# Questions on a nanobody interface with the phosphatase KdsC

The target is the bacterial 3-deoxy-D-manno-octulosonate 8-phosphate phosphatase, KdsC.

Target sequence: MYNGLTERARAIRMVITDCDGVLTDNGVYYGAEGEILKRFSIRDGMGVERLRTLAGIATGIVTGEQSPSIRRRAEKLGIEECHLGISDKAAVLQSIACRRTLPLAAIAYIGDDINDLGAMSLAGLCACPTDALPEVKNRADFICTQAGGHGAFREFAELILAAHIKS

Starting nanobody, the first parent sequence: QVQLVESGGGLVQAGGSLRLSCAASGITISDFNMAWYRQDPGKQRALVARINDQGYIKYDDSVKGRFTISRDNAKNTVHLQMNSLKPEDTAVYYCNAVDFRPLEDYWGQGTQVTVSS

Predicted starting complex, target first:
């Protein structure tokens, strides 16, 4: 039970994102030794930086994947909340909120697949990329025009920033 | 300038139906996130149903299967068909439009729905 989207966006103090299908296009590069690379968008990285520097809004990653490239990307971007190998994203969202003394209303979430629906239901504001599954689009408060790995996270970051700097 | 005008509220017995309408001017509703909210006395507004600019629909769990949101782009109106009404549905119902570029909410004046036992 909450106010309209502008007020909800203005209340956001932290953004939690899935990785694959949001920060990536769901592509992975495999070699003989297994996964070698994931591709990340530089635009999304700037979204993380702008949230932090312009509004004091932290970013976190919660993913079922354990890929080392995700941890390296999080380190590059200064992301402290990097949760890999997670089966219950909603529980982790609640844990993050508790540790940071944040109400769930102050947490935004962006996801693209069925395992994101629980976290999206708890978050104060939720979004998905344009290429997210239909069930996720039904839940999302905001459906990005950009695809995962192609600026979707950045687009959501800018929507939140606009609400924080709007007079 | 954006105006949203609700109509169709009133008094109805439990189990009855009402159809709310929201006539929009100053916007093209197919480009907007259109929603119905309701407000009980002394409480914050709560989402009832939303149809976004891509046609995806979300309902609050308490109204699923009983309420249907729809839009008529030719008449620039949004509707809420409310069936199997319960006393707990009694509230002021507000039409809401959201522009995402830049993010801004627009609200109607509200229409009272009262469901008697």
């Amino acid at each position: 039970m909450y106010n309209g989207l502008t007020e909800r966006a203005r209340a956001i103090r932290m953004v939690i994102t899935d990785c694959d299908g949001v920060l990536t296009d769901n592509g992975v590069y495999y070699g003989a030794e297994g996964e070698i690379l994931k591709r990340f968008s530089i635009r999304d990285g700037m979204g993380v930086e702008r949230l932090r520097t312009l509004a004091g809004i932290a970013t976190g990653i919660v993913t079922g994947e354990q890929s080392p490239s995700i941890r390296r990307r999080a380190e590059k971007l200064g992301i402290e909340e990097c949760h890999l190998g997670i089966s219950d994203k909603a529980a982790v969202l609640q844990s993050i909120a508790c540790r940071r003394t944040l109400p769930l209303a102050a947490i935004a979430y962006i996801g693209d697949d069925i395992n994101d629906l629980g976290a999206m239901s708890l978050a104060g504001l939720c979004a998905c990329p344009t290429d997210a599954l239909p069930e996720v689009k039904n839940r999302a408060d905001f459906i990005c025009t950009q695809a995962g790995g192609h600026g979707a996270f950045r687009e959501f970051a800018e929507l939140i920033l606009a609400a924080h700097i709007k007079s | 300038q954006v105006q949203l005008v609700e109509s169709g509220g009133g008094l109805v017995q439990a189990g009855g139906s009402l159809r709310l309408s929201c006539a929009a001017s100053g916007i093209t509703i197919s480009d907007f996130n259109m929603a119905w909210y309701r407000q009980d006395p002394g409480k914050q507004r709560a989402l009832v149903a939303r149809i976004n600019d891509q046609g995806y629909i979300k309902y609050d769990d308490s109204v699923k299967g009983r309420f249907t949101i729809s839009r008529d782009n030719a008449k620039n109106t949004v509707h809420l068909q409310m069936n199997s009404l319960k006393p707990e549905d009694t509230a002021v119902y507000y039409c809401n439009a959201v522009d995402f570029r830049p993010l801004e909410d627009y609200w109607g004046q509200g229409t009272q729905v009262t469901v008697s036992s």

Everything here, structures and outcomes alike, is computed; no assay has measured it.

## Three binder loops, then CDR3

Problem: A candidate carries four substitutions in the binder: tyrosine in place of Asn33 in CDR1, phenylalanine in place of Arg50 and alanine in place of Tyr56 in CDR2, and isoleucine in place of Leu103 in CDR3. Is it an improvement over the parent sequence for binding KdsC?

Solution: No, it is predicted to be a large step backward, so the parent sequence stays. In the parent, binder Arg50 hydrogen-bonds to the target backbone at Asn138 and Ala140. Tyr56 rests against target Pro134, Lys137, Asn138 and Ile143, while Leu103 lies against Leu5, Thr6 and Leu159. Asn33 makes only marginal contact. None of the four new side chains can be placed with confidence. Phenylalanine cannot replace arginine's polar contacts and alanine gives up most of tyrosine's surface, which may both matter, but the four effects cannot be separated.

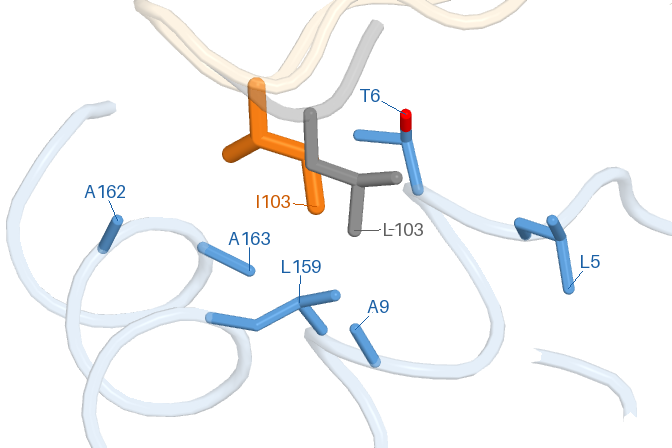
Isoleucine in place of the binder's Leu103 (new side chain orange, old one gray), near target residues Leu5, Thr6, Leu159, Ala162 and Ala163 in blue. Each close-up shows one of several predicted models, with close polar atoms joined by dashes; the text counts only contacts that most of the models share.

Problem: Now only one residue changes, in CDR3: proline in place of Leu103. Is predicted binding to the target higher or lower afterwards?

Solution: Lower, by a wide margin, and the parent sequence is kept. Leu103 lies against target Leu5, Thr6 and Leu159, a largely greasy surface. The model gives no reliable position for the proline, so its contacts cannot be read. A likely reason is that proline is smaller and covers less of that surface.

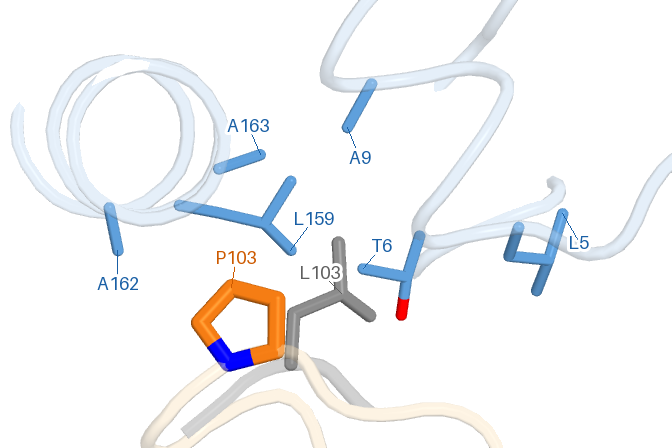
Proline in place of the binder's Leu103, with target residues Leu5, Thr6, Leu159, Ala162 and Ala163.

Problem: Sorry to trouble you again, but is proline in place of Arg101, also in CDR3, a favourable change for binding the target?

Solution: Yes, it is predicted to be favourable, and this candidate becomes the parent sequence. Arg101 has no steady contact with the target, and Pro101 only grazes Glu155, so little is given up directly. Elsewhere, binder Tyr37 now meets Gly4, Lys58 hydrogen-bonds to the backbone of Arg139, and Phe100 reaches Glu158. In exchange, Gln54 loses Ile143, and both Phe100 and Leu103 lose Leu5. These mixed shifts do not clearly explain the gain.

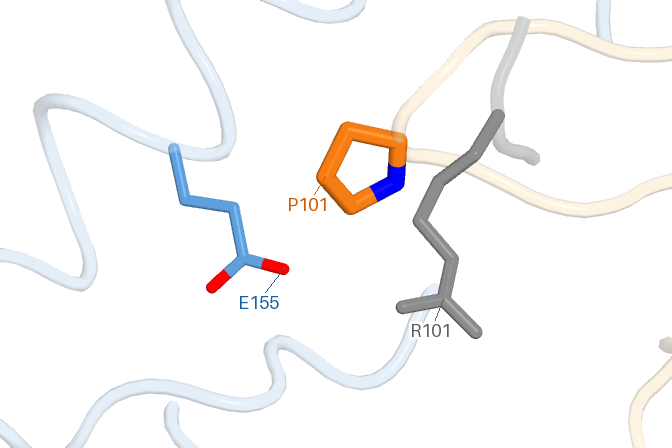
Proline in place of the binder's Arg101, with target residue Glu155.

## Position 58, then the core of CDR3

Problem: Next comes a swap of one positive residue for another in CDR2, arginine in place of Lys58. Which way does the predicted affinity for the target move?

Solution: Downward, and far; the parent sequence is unchanged. Lys58 touches target Met1, hydrogen-bonds to the backbone of Arg139 and forms a salt bridge with Asp141. Arg58 keeps the salt bridge but loses the other two contacts, and sits close to the like-charged Arg139. The lost contacts may contribute, though they seem a thin explanation for so large a drop.

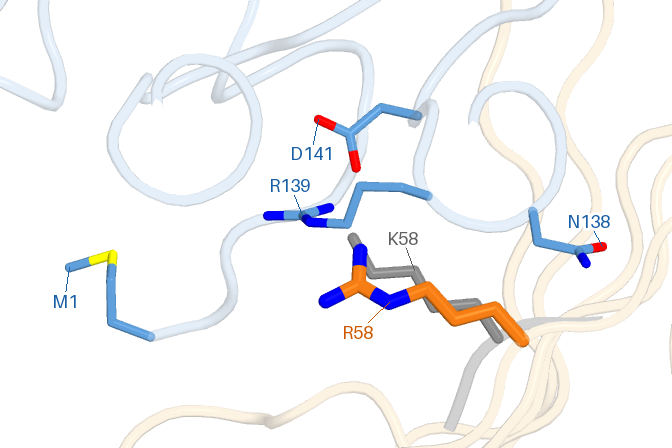
Arginine in place of the binder's Lys58, with target residues Met1, Asn138, Arg139 and Asp141.

Problem: In CDR3, consider leucine in place of Phe100. Is this candidate better than the parent sequence at binding the target?

Solution: No, the prediction is a large step backward, and the parent sequence remains. Phe100 lies against target Phe142, Glu155, Glu158 and Leu159. The leucine has no dependable modelled position. It is smaller and lacks the aromatic ring, so it probably covers this patch less well.

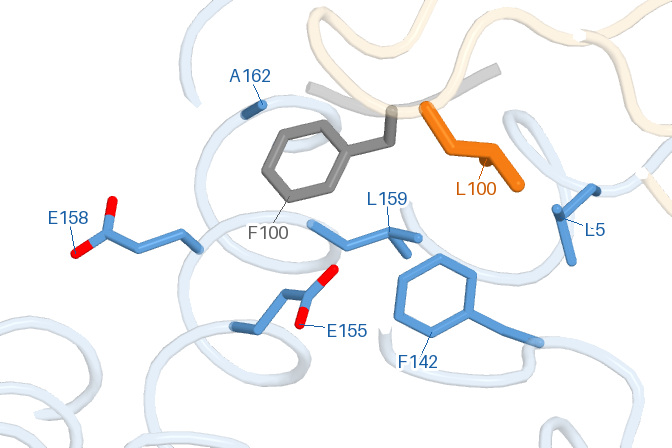
Leucine in place of the binder's Phe100, with target residues Phe142, Glu155, Glu158 and Leu159.

Problem: At the start of CDR3, alanine takes the place of Val98. Does predicted binding to the target rise or fall?

Solution: It falls sharply, and the parent sequence stands. Both Val98 and Ala98 rest against target Leu5. The candidate even gains contacts: Leu103 touches Thr6, and the Asp105 side chain hydrogen-bonds to the backbone of Leu5 and Thr6. Alanine's smaller size may weaken the fit, but the contacts do not explain the result.

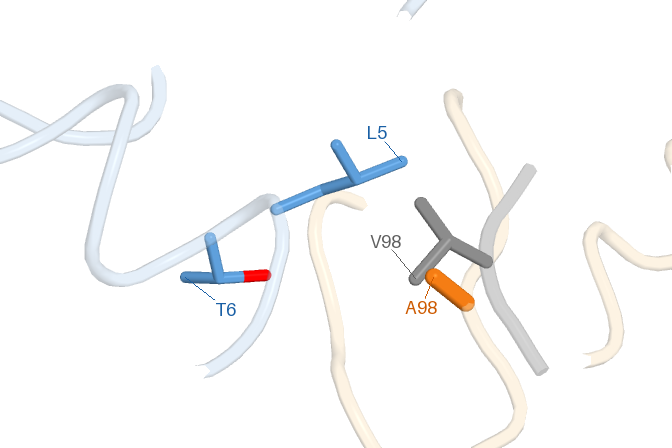
Alanine in place of the binder's Val98, with target residues Leu5 and Thr6.

## CDR2 around Tyr56 and Arg50

Problem: Forgive one more question: is lysine in place of Tyr56, in CDR2, a favourable change for binding the target?

Solution: No, it is predicted to be strongly unfavourable, so the parent sequence holds. Tyr56 spreads over target Pro134, Lys137 and Ile143. The lysine cannot be placed with confidence. It probably suits the site poorly because it gives up the aromatic ring and brings a positive charge towards target Lys137.

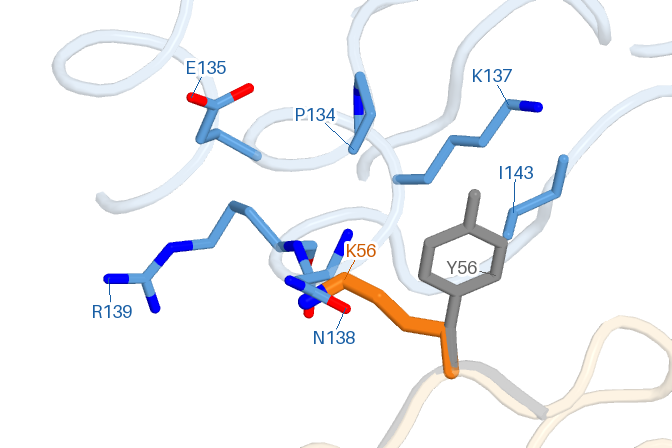
Lysine in place of the binder's Tyr56, laid onto the earlier design's pose, with target residues Pro134, Lys137, Asn138 and Ile143.

Problem: Four substitutions arrive together: threonine in place of Arg50, serine in place of Asn52 and valine in place of Ile57 in CDR2, with isoleucine in place of Leu103 in CDR3. In which direction does the predicted affinity go?

Solution: Downward, by a large amount, and the parent sequence is retained. Arg50 hydrogen-bonds to the target backbone at Asn138 and Ala140, and Leu103 now lies against Ala162 and Ala163. Asn52 and Ile57 make only slight contact, with Ile143 and Asn138. All four replacements lack a trustworthy placement. Threonine is shorter than arginine and uncharged, so lost polar contacts are a plausible factor, but no single change can be blamed.

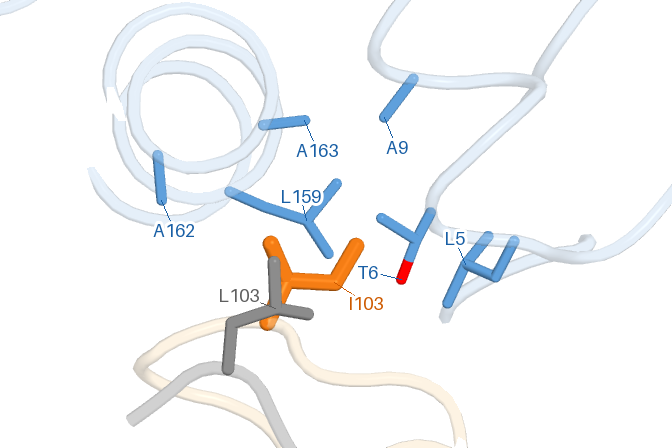
Isoleucine in place of the binder's Leu103, with target residues Leu5, Thr6, Leu159, Ala162 and Ala163.

## The CDR3 contact surface

Problem: Another candidate combines lysine in place of Arg50 in CDR2 with three CDR3 substitutions: tyrosine in place of Phe100, proline in place of Leu103 and glutamate in place of Asp105. Does it improve on the parent sequence?

Solution: No, it is predicted to be far worse, and the parent sequence stays. At stake are Arg50's hydrogen bonds to the backbone of Asn138 and Ala140, Phe100's contacts with Phe142, Glu155, Glu158 and Leu159, Leu103's with Ala162 and Ala163, and Asp105's hydrogen bond to Thr6. No replacement is confidently positioned. Proline at 103 also fails alone in the starting design, so it is a suspect, but this candidate does not isolate it.

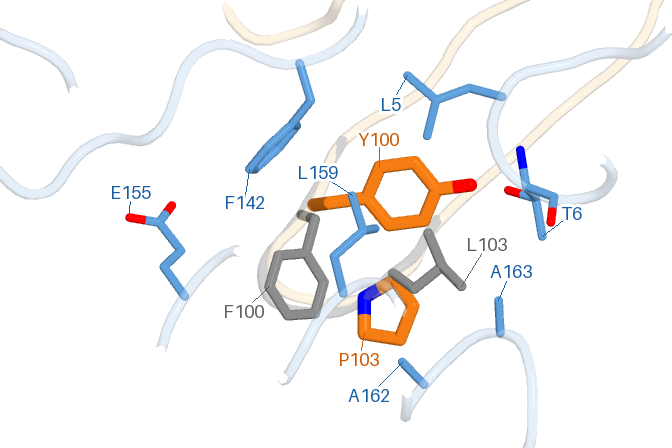
Tyrosine in place of Phe100 and proline in place of Leu103 in the binder, laid onto the earlier design's pose, with target residues Phe142, Glu155, Leu159, Ala162 and Ala163.

Problem: With one change only, arginine in place of Leu103, is predicted binding higher or lower?

Solution: Much lower; the parent sequence is not replaced. Leu103 rests against target Ala162 and Ala163, two small nonpolar side chains. The arginine has no reliable modelled position. A long, charged side chain is probably a poor match for such a greasy spot.

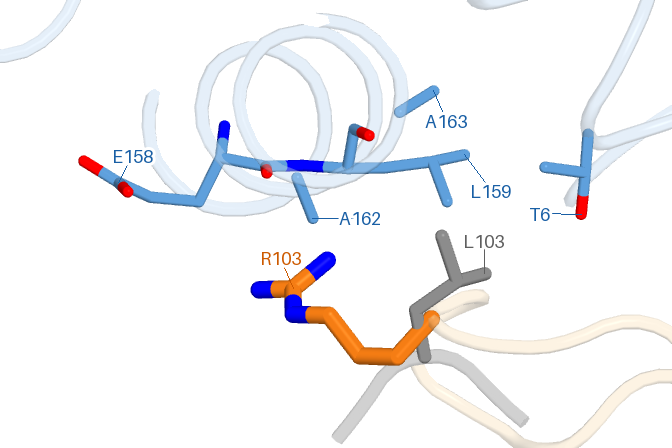
Arginine in place of the binder's Leu103, laid onto the earlier design's pose, with target residues Thr6, Glu158, Leu159, Ala162 and Ala163.

## CDR2 beside Lys137, Arg139 and Asp141

Problem: If I may ask, is this set favourable for binding the target: histidine in place of Tyr56, threonine in place of Ile57 and arginine in place of Lys58 in CDR2, plus isoleucine in place of Pro101 in CDR3?

Solution: No, it is predicted to be highly unfavourable, and the parent sequence remains. His56 touches only Lys137, where Tyr56 also covers Pro134 and Ile143. Arg58 loses Met1 but keeps its hydrogen bond to the Arg139 backbone and its salt bridge with Asp141. Thr57 still grazes Asn138, and Ile101 loses the faint contact with Glu155. Asp105 gains contacts with Gly4 and Thr6, without rescuing the prediction. Histidine's smaller surface may contribute, but the changes are not separated.

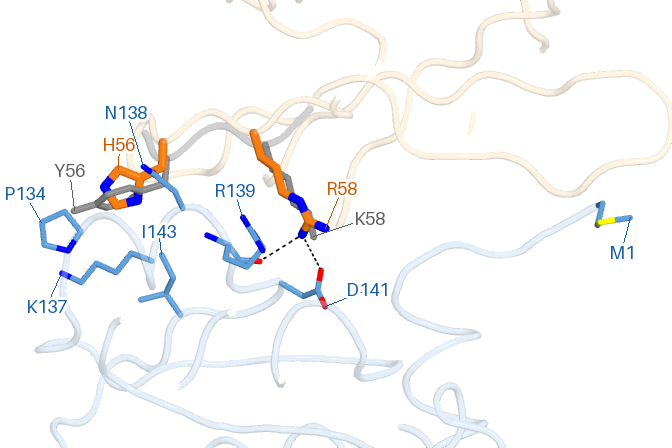
Histidine in place of Tyr56 and arginine in place of Lys58 in the binder, with target residues Pro134, Lys137, Arg139, Asp141 and Ile143.

Problem: Take leucine in place of Asn33 in CDR1, with leucine in place of Asn52, arginine in place of Gln54 and tyrosine in place of Lys58 in CDR2. Where does the predicted affinity head?

Solution: Steeply downward, leaving the parent sequence in place. Asn33, Asn52 and Gln54 make only marginal contacts, whereas Lys58 touches Met1, hydrogen-bonds to the Arg139 backbone and pairs with the negative Asp141. None of the new side chains is placed reliably. Tyrosine cannot supply lysine's positive charge, which may be part of the loss, though four changes are mixed here.

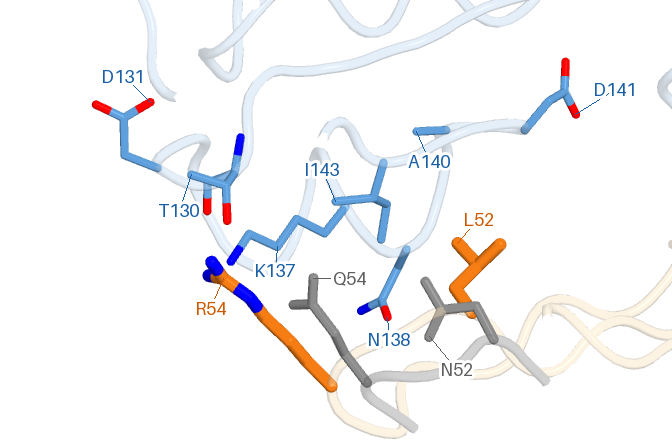
Arginine in place of Gln54 and leucine in place of Asn52 in the binder, laid onto the earlier design's pose, with target residues Thr130, Lys137, Asn138 and Ile143.

## Position 105 and its CDR3 neighbours

Problem: Glutamate in place of Asp105, in CDR3, lengthens an acidic side chain. Is the candidate an improvement over the parent sequence?

Solution: Yes, it is predicted to be an improvement, and it becomes the parent sequence. Asp105 touches and hydrogen-bonds to target Thr6. Glu105 keeps that hydrogen bond, adds others to the backbone of Leu5 and Thr6, and rests against Gly4. Leu103 also gains Thr6 and Leu159, while Arg50 loses its bond to the Asn138 backbone. The likely reason is glutamate's extra reach with the same negative charge.

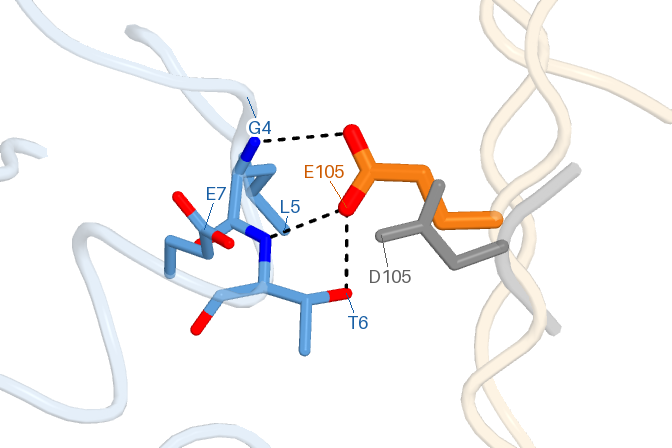
Glutamate in place of the binder's Asp105, with target residues Gly4, Leu5 and Thr6.

Problem: In this new parent sequence, leucine again takes the place of Phe100. Is predicted binding higher or lower?

Solution: Lower, again by a large margin, so the parent sequence stays. Leu100 still meets target Phe142 and Leu159 but loses Glu158. The backbone hydrogen bond from Ile57 to Asn138 disappears, as does Leu103's contact with Leu159. Leucine's smaller, non-aromatic side chain probably leaves this patch less well covered.

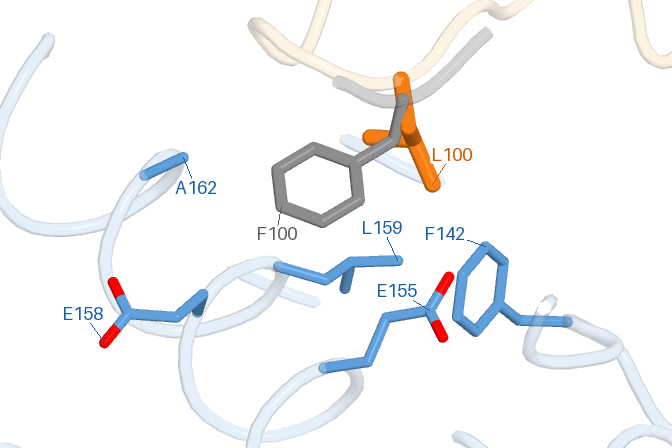
Leucine in place of the binder's Phe100, with target residues Phe142, Glu158 and Leu159.

Problem: One question more, with apologies: is it favourable to combine arginine in place of Lys58 in CDR2 with alanine in place of Val98, leucine in place of Phe100 and lysine in place of Pro102 in CDR3?

Solution: Yes, the combination is predicted to be favourable, and it becomes the parent sequence. Leu100 now lies against Leu5, Thr6 and Leu159, and Ala98 keeps Leu5. Arg58 retains its hydrogen bond to the Arg139 backbone and its salt bridge with Asp141, despite like charges nearby at Arg8 and Arg139. Lys102 has no steady contact. Asn33 gains Leu5 and Gln54 gains Ile143. The first three substitutions each fail alone in earlier parents, so their effect seems to depend on context; perhaps the smaller residues at 98 and 100 suit each other, but no test isolates this.

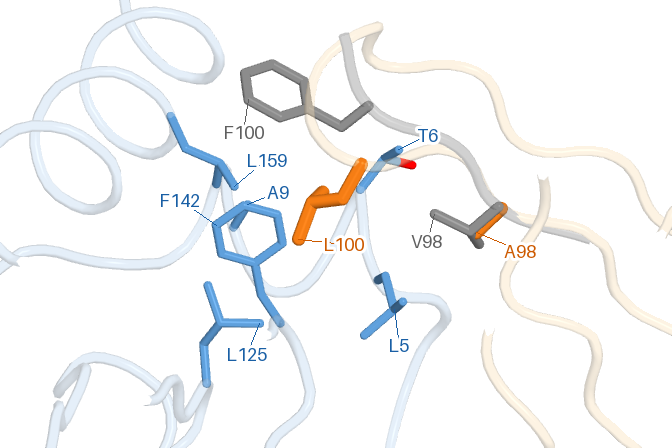
Leucine in place of Phe100 and alanine in place of Val98, with the old binder laid onto the new pose, and target residues Leu5, Thr6, Phe142 and Leu159.

## What KdsC wants from a binder

That candidate is the overall best, and it is predicted to be far better than the starting nanobody.

Best design: QVQLVESGGGLVQAGGSLRLSCAASGITISDFNMAWYRQDPGKQRALVARINDQGYIRYDDSVKGRFTISRDNAKNTVHLQMNSLKPEDTAVYYCNAADLPKLEEYWGQGTQVTVSS

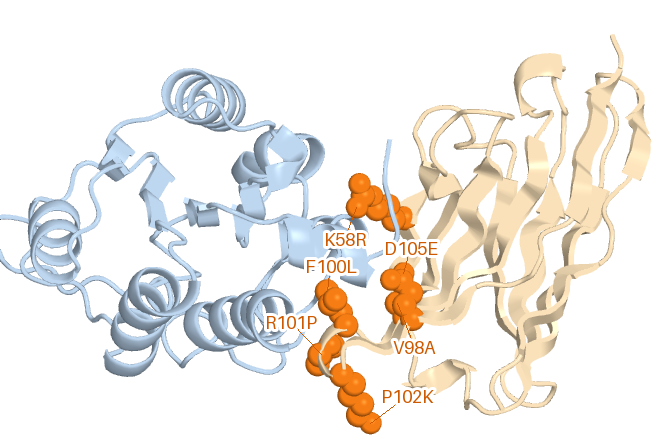
The whole final complex, with the target in pale blue, the binder in pale orange and the side chains that differ from the start as orange spheres.

The predictions favor a binder that joins two kinds of contact. In CDR3, position 103 wants a greasy leucine against Ala162, Ala163 and their neighbours; proline and arginine each fail there alone. Position 105 wants an acid, with glutamate preferred to aspartate for reaching Leu5 and Thr6. Positions 98 and 100 need nonpolar side chains chosen as a set: alanine and leucine appear together in the best design, yet each fails alone. Proline at 101 helps in the starting design.

In CDR2, position 56 favors a broad aromatic tyrosine over Pro134, Lys137 and Ile143, and lysine there is best avoided. Position 58 favors a positive charge facing Asp141, though whether lysine or arginine is better depends on the rest of the sequence. Arginine at 50 looks worth keeping for its bonds to the target backbone, but its replacements are only tried alongside other changes, so that lesson is less certain.